A surface that mixes charged and nonpolar groups poses a chemical problem: a binder must cover the greasy patches while giving a partner to each charge it takes out of water. The site here, on a RING-type E3 ubiquitin transferase from Asteraceae, is such a surface, mostly helical, with acids and bases set among leucines, alanines and a tyrosine.

The target sequence: MVKGVQSGTVQAEQLKQDGNLYFKKNRLGAAIDAYTEAITLSPNVSVYWTNRAVCYRKRKYCKPNPFLLSIYS

The starting binder, an antibody Fv: VH: EVQLVESGGGLVQPDGSLRLSCAVSGYDDDDAEYINWIRQTPGKGLEWVASVSEVRGAFYNPSVKGRITISRDGSKNTFYLQMNSLRAEDTAVYYCAKGGTGAHLRAIDVWGQGTLVTVSS VL: DIQLTQSPSSLSASVGDRVTITCRASKSLRISIVNFLNWYQQKPGRAPKLLIYAASNLQSGVPSRFSGSGSGTDFTLTISSLQPEDFATYYCQQGYNYPRTFGQGTKVEIK

Backbone model:
């Protein structure tokens, strides 16, 4: 049985928790997507932004920049 | 990129059981694992049946009232829909589909071809 | 459960026509600036295909003649100039809460 309506603030916090779990699993794209939706629903919660920034930083470190790869390739 | 292929449909008697399979390919290591089963009949149209998320587990439409279980194998490549105590109203084409990530704001962006389940005496 | 009612249930149109389909939700689908209403196209014998997500965003690979608009409870799918490949059934679907629910469909047929 699925519960009915939840507030946008509650849904945003649930999405942050999803992002945290994806981050723990090193699913950085999925984590970024979850934090991005949390930001969209509650843009004034700073931790959503900073958690997403950590994901971008980790992904950039572990994955080459596609623009730079096309230049050097 | 992601592709989903359903199998396991067929003819089953009322109160019978059937297990549907969804073979998934094209996921990469970054993708969210978010799989949905949606069914379609001429009379009731499209109906969401169940979903499973890597981070939230499984959840179900109340209309299936504990008769249906979604699961996956240990490889993450195959998902199952176990259907028990089947009724005539469960006759439908069953689709396996990938749920959207934040980029698609919960939309169902990739669908399999469907598999037909017929429940008749 | 959120009910979605599409109008009309069917229509006949010619190639080149402007087609408008509506979807009305039994409660608002809006959270913050996002409206959780999606549109799908389904041709006979095939699975649905995502056209529009979050009311107005065009899915990659979908022709620009398709557009979505609306907010809250009232939503519209528009095909600006109907093409032969657009004769299909169209469904709206809400992503606001569970259970996810669909409209009953709108069949677009050749006049």
């Amino acid at each position: 049985m699925v519960k009915g309506v939840q507030s946008g603030t509650v849904q945003a916090e649930q999405l942050k928790q999803d992002g945290n779990l994806y981050f723990k699993k090193n699913r950085l794209g999925a984590a970024i997507d979850a934090y991005t939706e949390a930001i969209t629903l509650s843009p004034n919660v700073s931790v959503y932004w900073t958690n997403r920034a950590v994901c971008y930083r980790k992904r950039k470190y572990c994955k080459p920049n596609p623009f730079l790869l096309s230049i050097y390739s | 990129e992601v592709q989903l292929v359903e199998s396991g449909g067929g003819l089953v008697q009322p109160d019978g059981s059937l297990r549907l399979s969804c073979a998934v390919s094209g996921y990469d290591d970054d993708d969210a694992e978010y799989i949905n089963w949606i069914r379609q009949t001429p009379g009731k149209g499209l109906e969401w049946v169940a979903s499973v998320s890597e981070v939230r587990g499984a959840f179900y439409n109340p209309s299936v009232k504990g008769r249906i279980t979604i699961s996956r194998d240990g490889s993450k490549n195959t998902f199952y829909l176990q259907m028990n105590s089947l009724r005539a109203e469960d006759t439908a084409v069953y689709y396996c589909a990938k749920g959207g990530t934040g980029a698609h704001l919960r939309a169902i962006d990739v669908w399999g071809q469907g598999t037909l389940v017929t429940v008749s005496s | 459960d959120i009910q979605l009612t599409q109008s009309p249930s069917s229509l006949s149109a010619s190639v080149g026509d402007r087609v408008t389909i509506t979807c009305r939700a039994s409660k608002s689908l809006r959270i913050s600036i996002v409206n959780f209403l999606n549109w799908y196209q389904q041709k006979p014998g095939r699975a649905p295909k995502l056209l529009i997500y979050a009311a107005s965003n065009l899915q990659s690979g979908v022709p620009s003649r398709f557009s979505g608009s609306g907010s809250g409870t009232d939503f519209t799918l528009t095909i600006s100039s109907l093409q032969p490949e657009d004769f299909a059934t169209y469904y709206c679907q809400q992503g606001y809460n569970y259970p996810r629910t669909f409209g009953q469909g709108t069949k677009v047929e050749i006049k």

Residues are numbered sequentially along each chain. All structures and effects described here are computed from models of the interface, and none is measured. Each mutant is compared with its parent, the best design up to that point.

## Heavy E33Y/I35W

The first mutant, heavy E33Y/I35W, is a probable improvement in binding. Position 33, in CDR-H1, only grazes target Y22 as either glutamate or tyrosine, and position 35 has no steady target contact before or after.

The changes appear nearby. Heavy D30 gains a hydrogen bond to the backbone of target G29 and heavy A32 packs against target A30, although heavy D31 now lies near the like charge of target D33. The aromatics may reseat the loop, but their separate effects are unknown. This mutant becomes the parent.

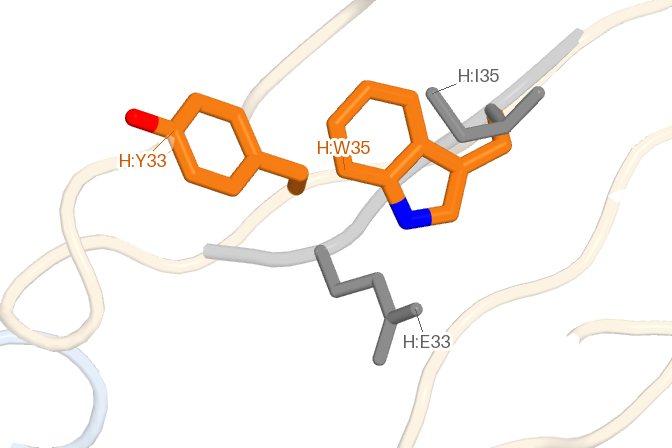
Heavy E33Y/I35W, with the old binder laid onto the new pose, old side chains in gray and new in orange; target residues, blue in the close-ups, are too distant to be drawn here. Only one of the repeated predictions is pictured each time, with dashes for its possible hydrogen bonds; only those that persist from model to model count as bonds in the text.

## Heavy L105Q

Set against the parent, heavy L105Q is predicted to be equivalent. This CDR-H3 leucine only brushes target E37, and glutamine makes no steady contact. So marginal a contact apparently costs little to lose. The parent stays.

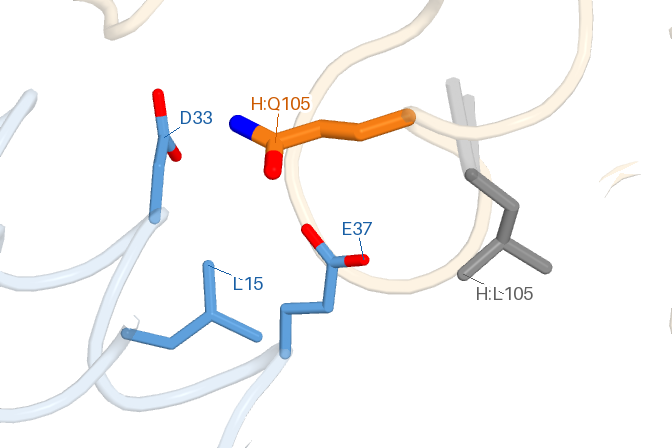
Heavy L105Q with target L15, D33 and E37.

## Heavy A32T

The next substitution is heavy A32T, and the predicted outcome for binding is a decline. In CDR-H1, the alanine packs against target Y22 and A30 while its backbone hydrogen-bonds to target D33. Threonine keeps only faint contact with target A30 and D33. It branches at the beta carbon, and bulk so near the backbone may stop the loop from settling. Alanine is retained.

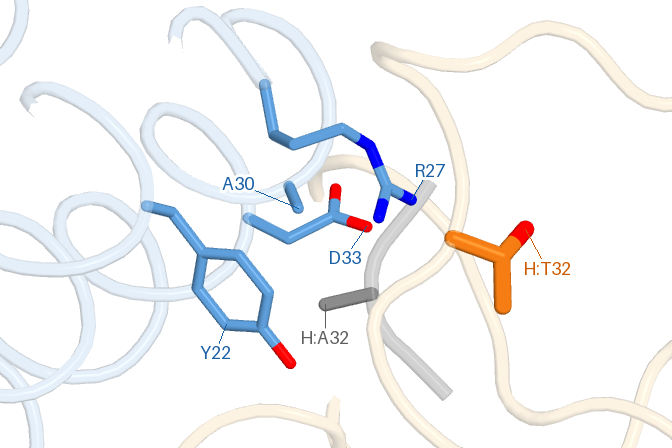
Heavy A32T with target Y22, R27, A30 and D33.

## Heavy F59Y

Under heavy F59Y, modelled affinity holds steady. Neither ring has steady target contact at this CDR-H2 position, so the added hydroxyl seems to have nothing to bind. The parent is unchanged.

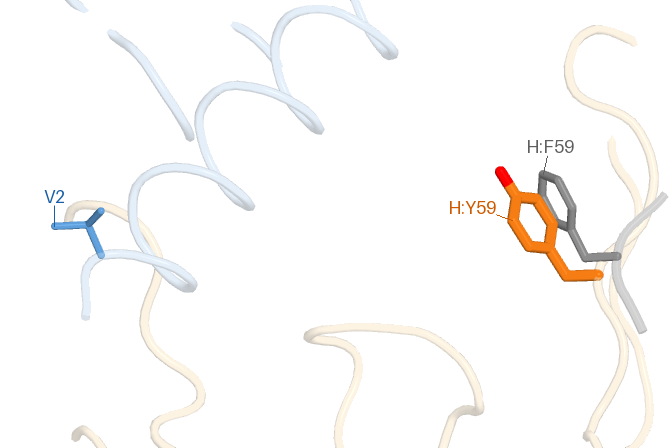
Heavy F59Y with target V2.

## Light N97Q

With light N97Q, predicted binding stays put. The CDR-L3 asparagine skims target G4, whereas glutamine, one methylene longer, packs against target Q6. That new contact near the target's N terminus appears to be worth little, and the substitution is not kept.

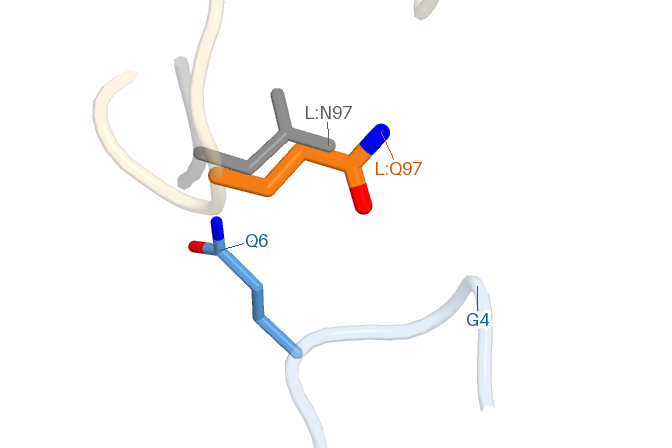
Light N97Q with target G4 and Q6.

## Heavy R56N

Introduced into the parent, heavy R56N greatly impairs predicted binding. The CDR-H2 arginine packs against target D18 and forms a salt bridge with it. Asparagine, short and neutral, holds no steady contact, and the binder adopts a different pose. We can infer that this charge pair helps fix the orientation of the whole Fv. Arginine stays.

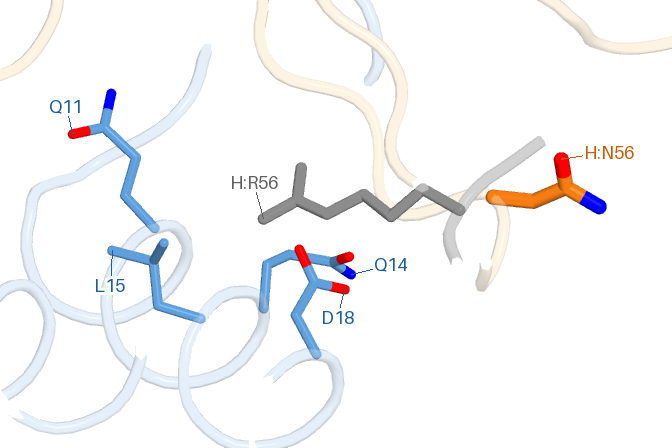
Heavy R56N with target Q11, Q14, L15 and D18.

## Heavy D30E

Heavy D30E is probably a wash. Glutamate preserves the backbone-to-backbone hydrogen bond with target A30 but loses the aspartate's bond to the backbone of target G29. Heavy T101 also loses its packing on target D33. The main-chain bond, which either acid can supply, may matter more than these. The parent stands.

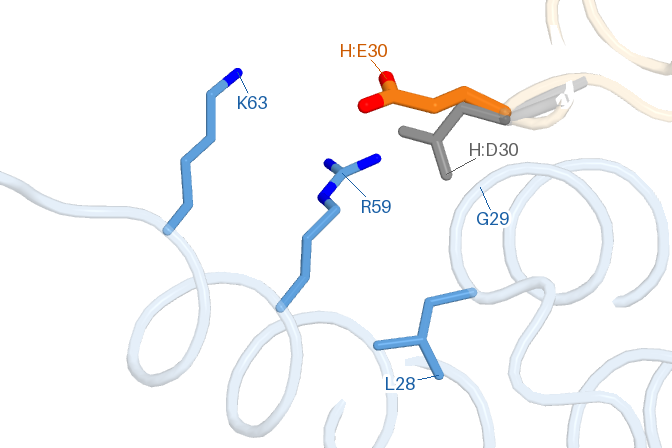
Heavy D30E with target L28, G29, R59 and K63.

## Heavy F59I/R106S

Relative to the parent, heavy F59I/R106S is predicted to bind worse. Position 59 has no steady target contact either way. In CDR-H3, heavy R106 hydrogen-bonds to target Q11 and forms a salt bridge with target E37, and serine does neither. Heavy T101 also slips off target D33. The missing arginine is the likelier cause, though this pair cannot separate the two effects. Neither substitution is kept.

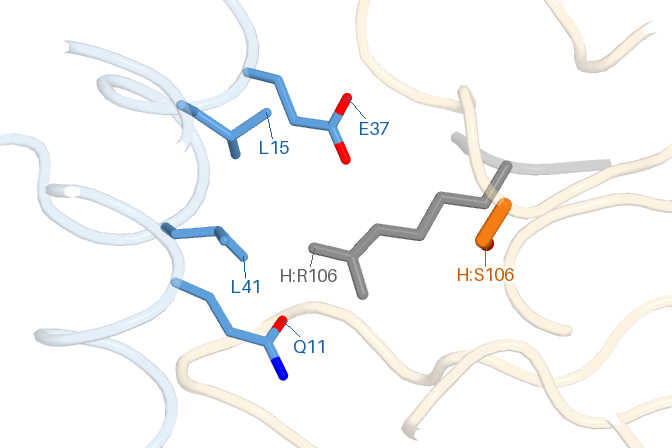
Heavy R106S with target Q11, L15, E37 and L41.

## Heavy R106F

When heavy R106F is made alone, the result is a decline in predicted binding. Phenylalanine loses both polar contacts and just reaches target L15. Light I31 and V34 gain packing on target Q11 and L41 respectively, but two backbone hydrogen bonds disappear: heavy A32 to target D33, and light Y96 to target Q11. Bulk apparently cannot stand in for a charged hydrogen-bond donor here, so the parent keeps its arginine.

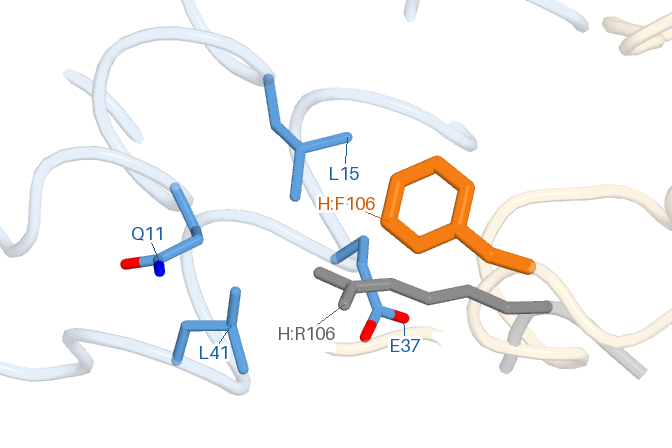
Heavy R106F with target Q11, L15, E37 and L41.

## Heavy V55Q/R56Y

Under heavy V55Q/R56Y, predicted affinity falls sharply. In the parent, the valine packs against target D18, L21 and Y22, beside the arginine's salt bridge to target D18. The mutant cannot be placed on the target with confidence, so its contacts cannot be read. Losing the arginine could be enough, as heavy R56N suggests, which leaves the glutamine's share unknown. The pair is discarded.

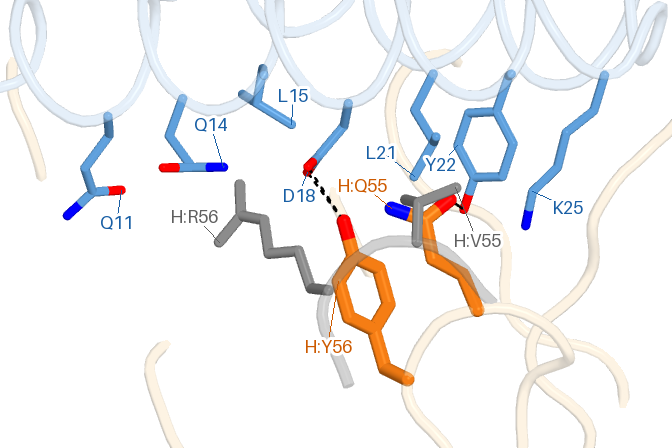
Heavy V55Q/R56Y with target Q11, Q14, L15, D18, L21, Y22 and K25.

## Heavy D29S/A103G

With heavy D29S/A103G, computed binding remains about where it was. Position 29 hydrogen-bonds to target R27 through its backbone, which serine does just as aspartate did. Position 103, in CDR-H3, has no steady target contact in either form. This probably explains why both side chains can be trimmed, and the parent remains.

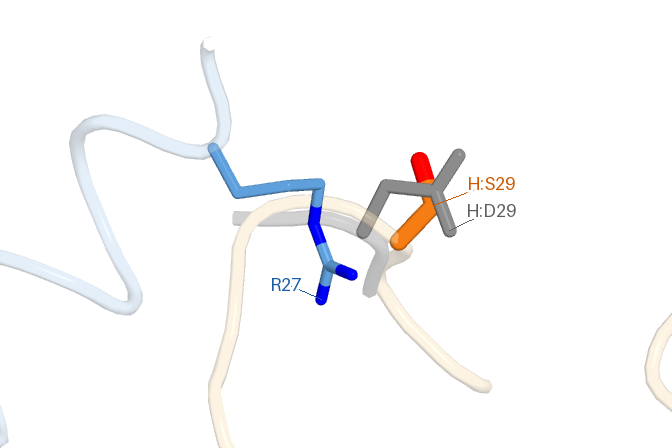
Heavy D29S with target R27.

## Light I31Q

Placed in CDR-L1, light I31Q impairs predicted binding. Isoleucine packs against target L41. Glutamine gives this up, instead packing on target G8 and hydrogen-bonding to target Q11 and the backbone of target Q6. More contacts need not mean a better interface: an amide gives up bonds to water to make new ones, so these may not repay the lost hydrophobic packing. Isoleucine is retained.

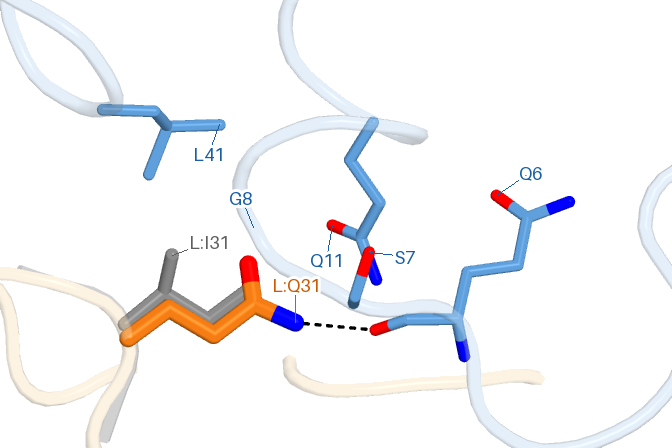
Light I31Q with target Q6, S7, G8, Q11 and L41.

## Heavy F59Y/R106N

Heavy F59Y/R106N is a probable impairment. Neither new side chain has steady target contact, so the bonds from position 106 to target Q11 and E37 are gone. Light I31 and V34 again gain packing on target Q11 and L41, while heavy T101 loses target D33. Since heavy F59Y alone made little difference, the evidence points to R106N. The parent stays.

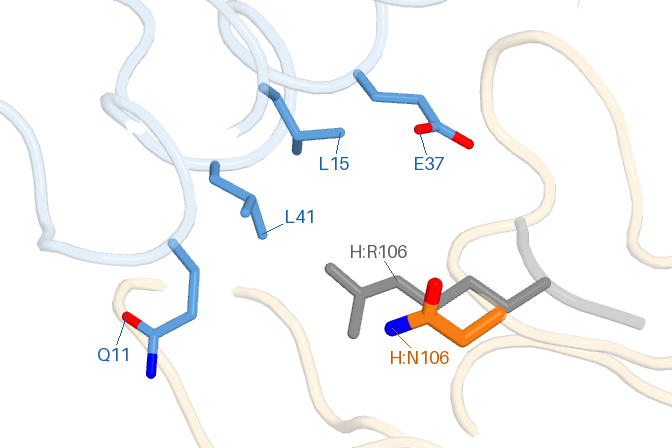
Heavy R106N with target Q11, L15, E37 and L41.

## Heavy A58P

Compared with the parent, heavy A58P is predicted to bind better. Neither residue has steady target contact, but nearby heavy R56 gains a hydrogen bond to the backbone of target Q14. Proline restricts backbone rotation, and may hold CDR-H2 in a shape that presents the arginine well. This mutant becomes the parent.

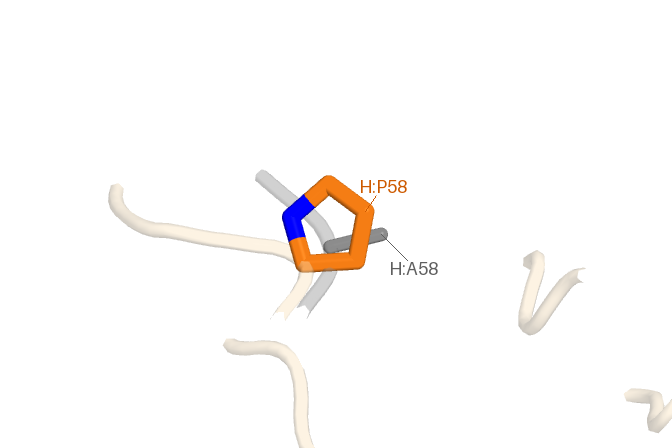
Heavy A58P, with no target residue near enough to be drawn.

## Heavy A32R

The substitution heavy A32R brings an improvement in predicted binding. Arginine keeps the alanine's packing on target Y22 and A30, adds packing on target D33 and A34, and forms salt bridges with target D33 and E37. The backbone hydrogen bond from position 32 to target D33 goes, but heavy G102 switches its own from target E37 to D33. Heavy T101 loses its packing on target A34, and heavy D31 no longer sits near the like charge of target D33.

Recall that threonine fared worse here. Arginine is larger but unbranched near the backbone, which plausibly lets it fit while carrying a positive charge out to the acids. It is carried forward.

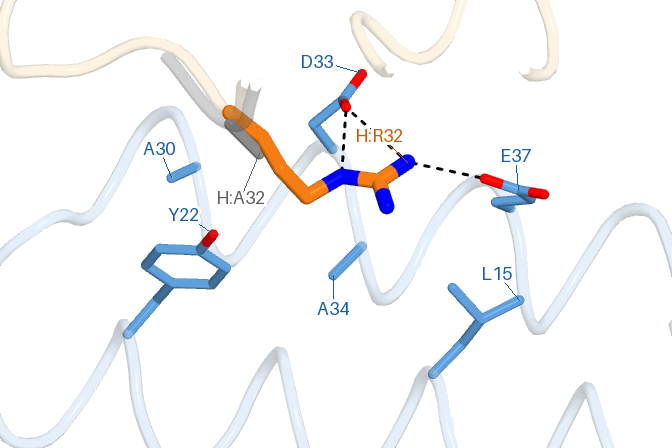
Heavy A32R with target L15, Y22, A30, D33, A34 and E37.

## What the target asks of a binder

The best design overall carries heavy A32R/E33Y/I35W/A58P. It is predicted to bind far better than the starting Fv, with a confidently modelled interface.

Its sequence: VH: EVQLVESGGGLVQPDGSLRLSCAVSGYDDDDRYYWNWIRQTPGKGLEWVASVSEVRGPFYNPSVKGRITISRDGSKNTFYLQMNSLRAEDTAVYYCAKGGTGAHLRAIDVWGQGTLVTVSS VL: DIQLTQSPSSLSASVGDRVTITCRASKSLRISIVNFLNWYQQKPGRAPKLLIYAASNLQSGVPSRFSGSGSGTDFTLTISSLQPEDFATYYCQQGYNYPRTFGQGTKVEIK

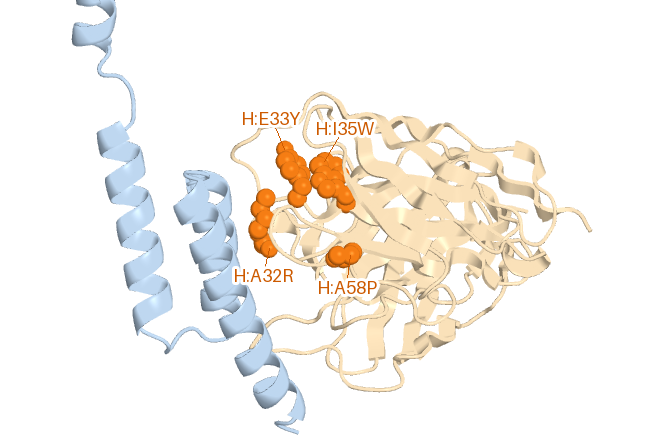
The whole final complex, with the target in pale blue, the binder in pale orange and side chains that differ from the start as orange spheres.

The predictions favor long, positive side chains facing the target's acids: heavy R56 at target D18, heavy R32 at target D33 and E37, and heavy R106 at target E37 and Q11. They also favor hydrophobic packing on target L41 by light I31. Heavy V55 covers target L21 and Y22, and heavy E54 pairs with target R27, though neither is tested alone.

Heavy 29 and 30 keep their backbone hydrogen bonds through the substitutions tried, and heavy 59, heavy 105 and light 97 tolerate modest changes. Positions with little direct contact can still matter, since the models favor proline at heavy 58 and the aromatic pair at heavy 33 and 35, perhaps for shaping the loops.

The predictions argue against neutral replacements for heavy R56 or R106, against beta-branched threonine at heavy 32, and against trading the hydrophobic contact of light I31 for polar ones.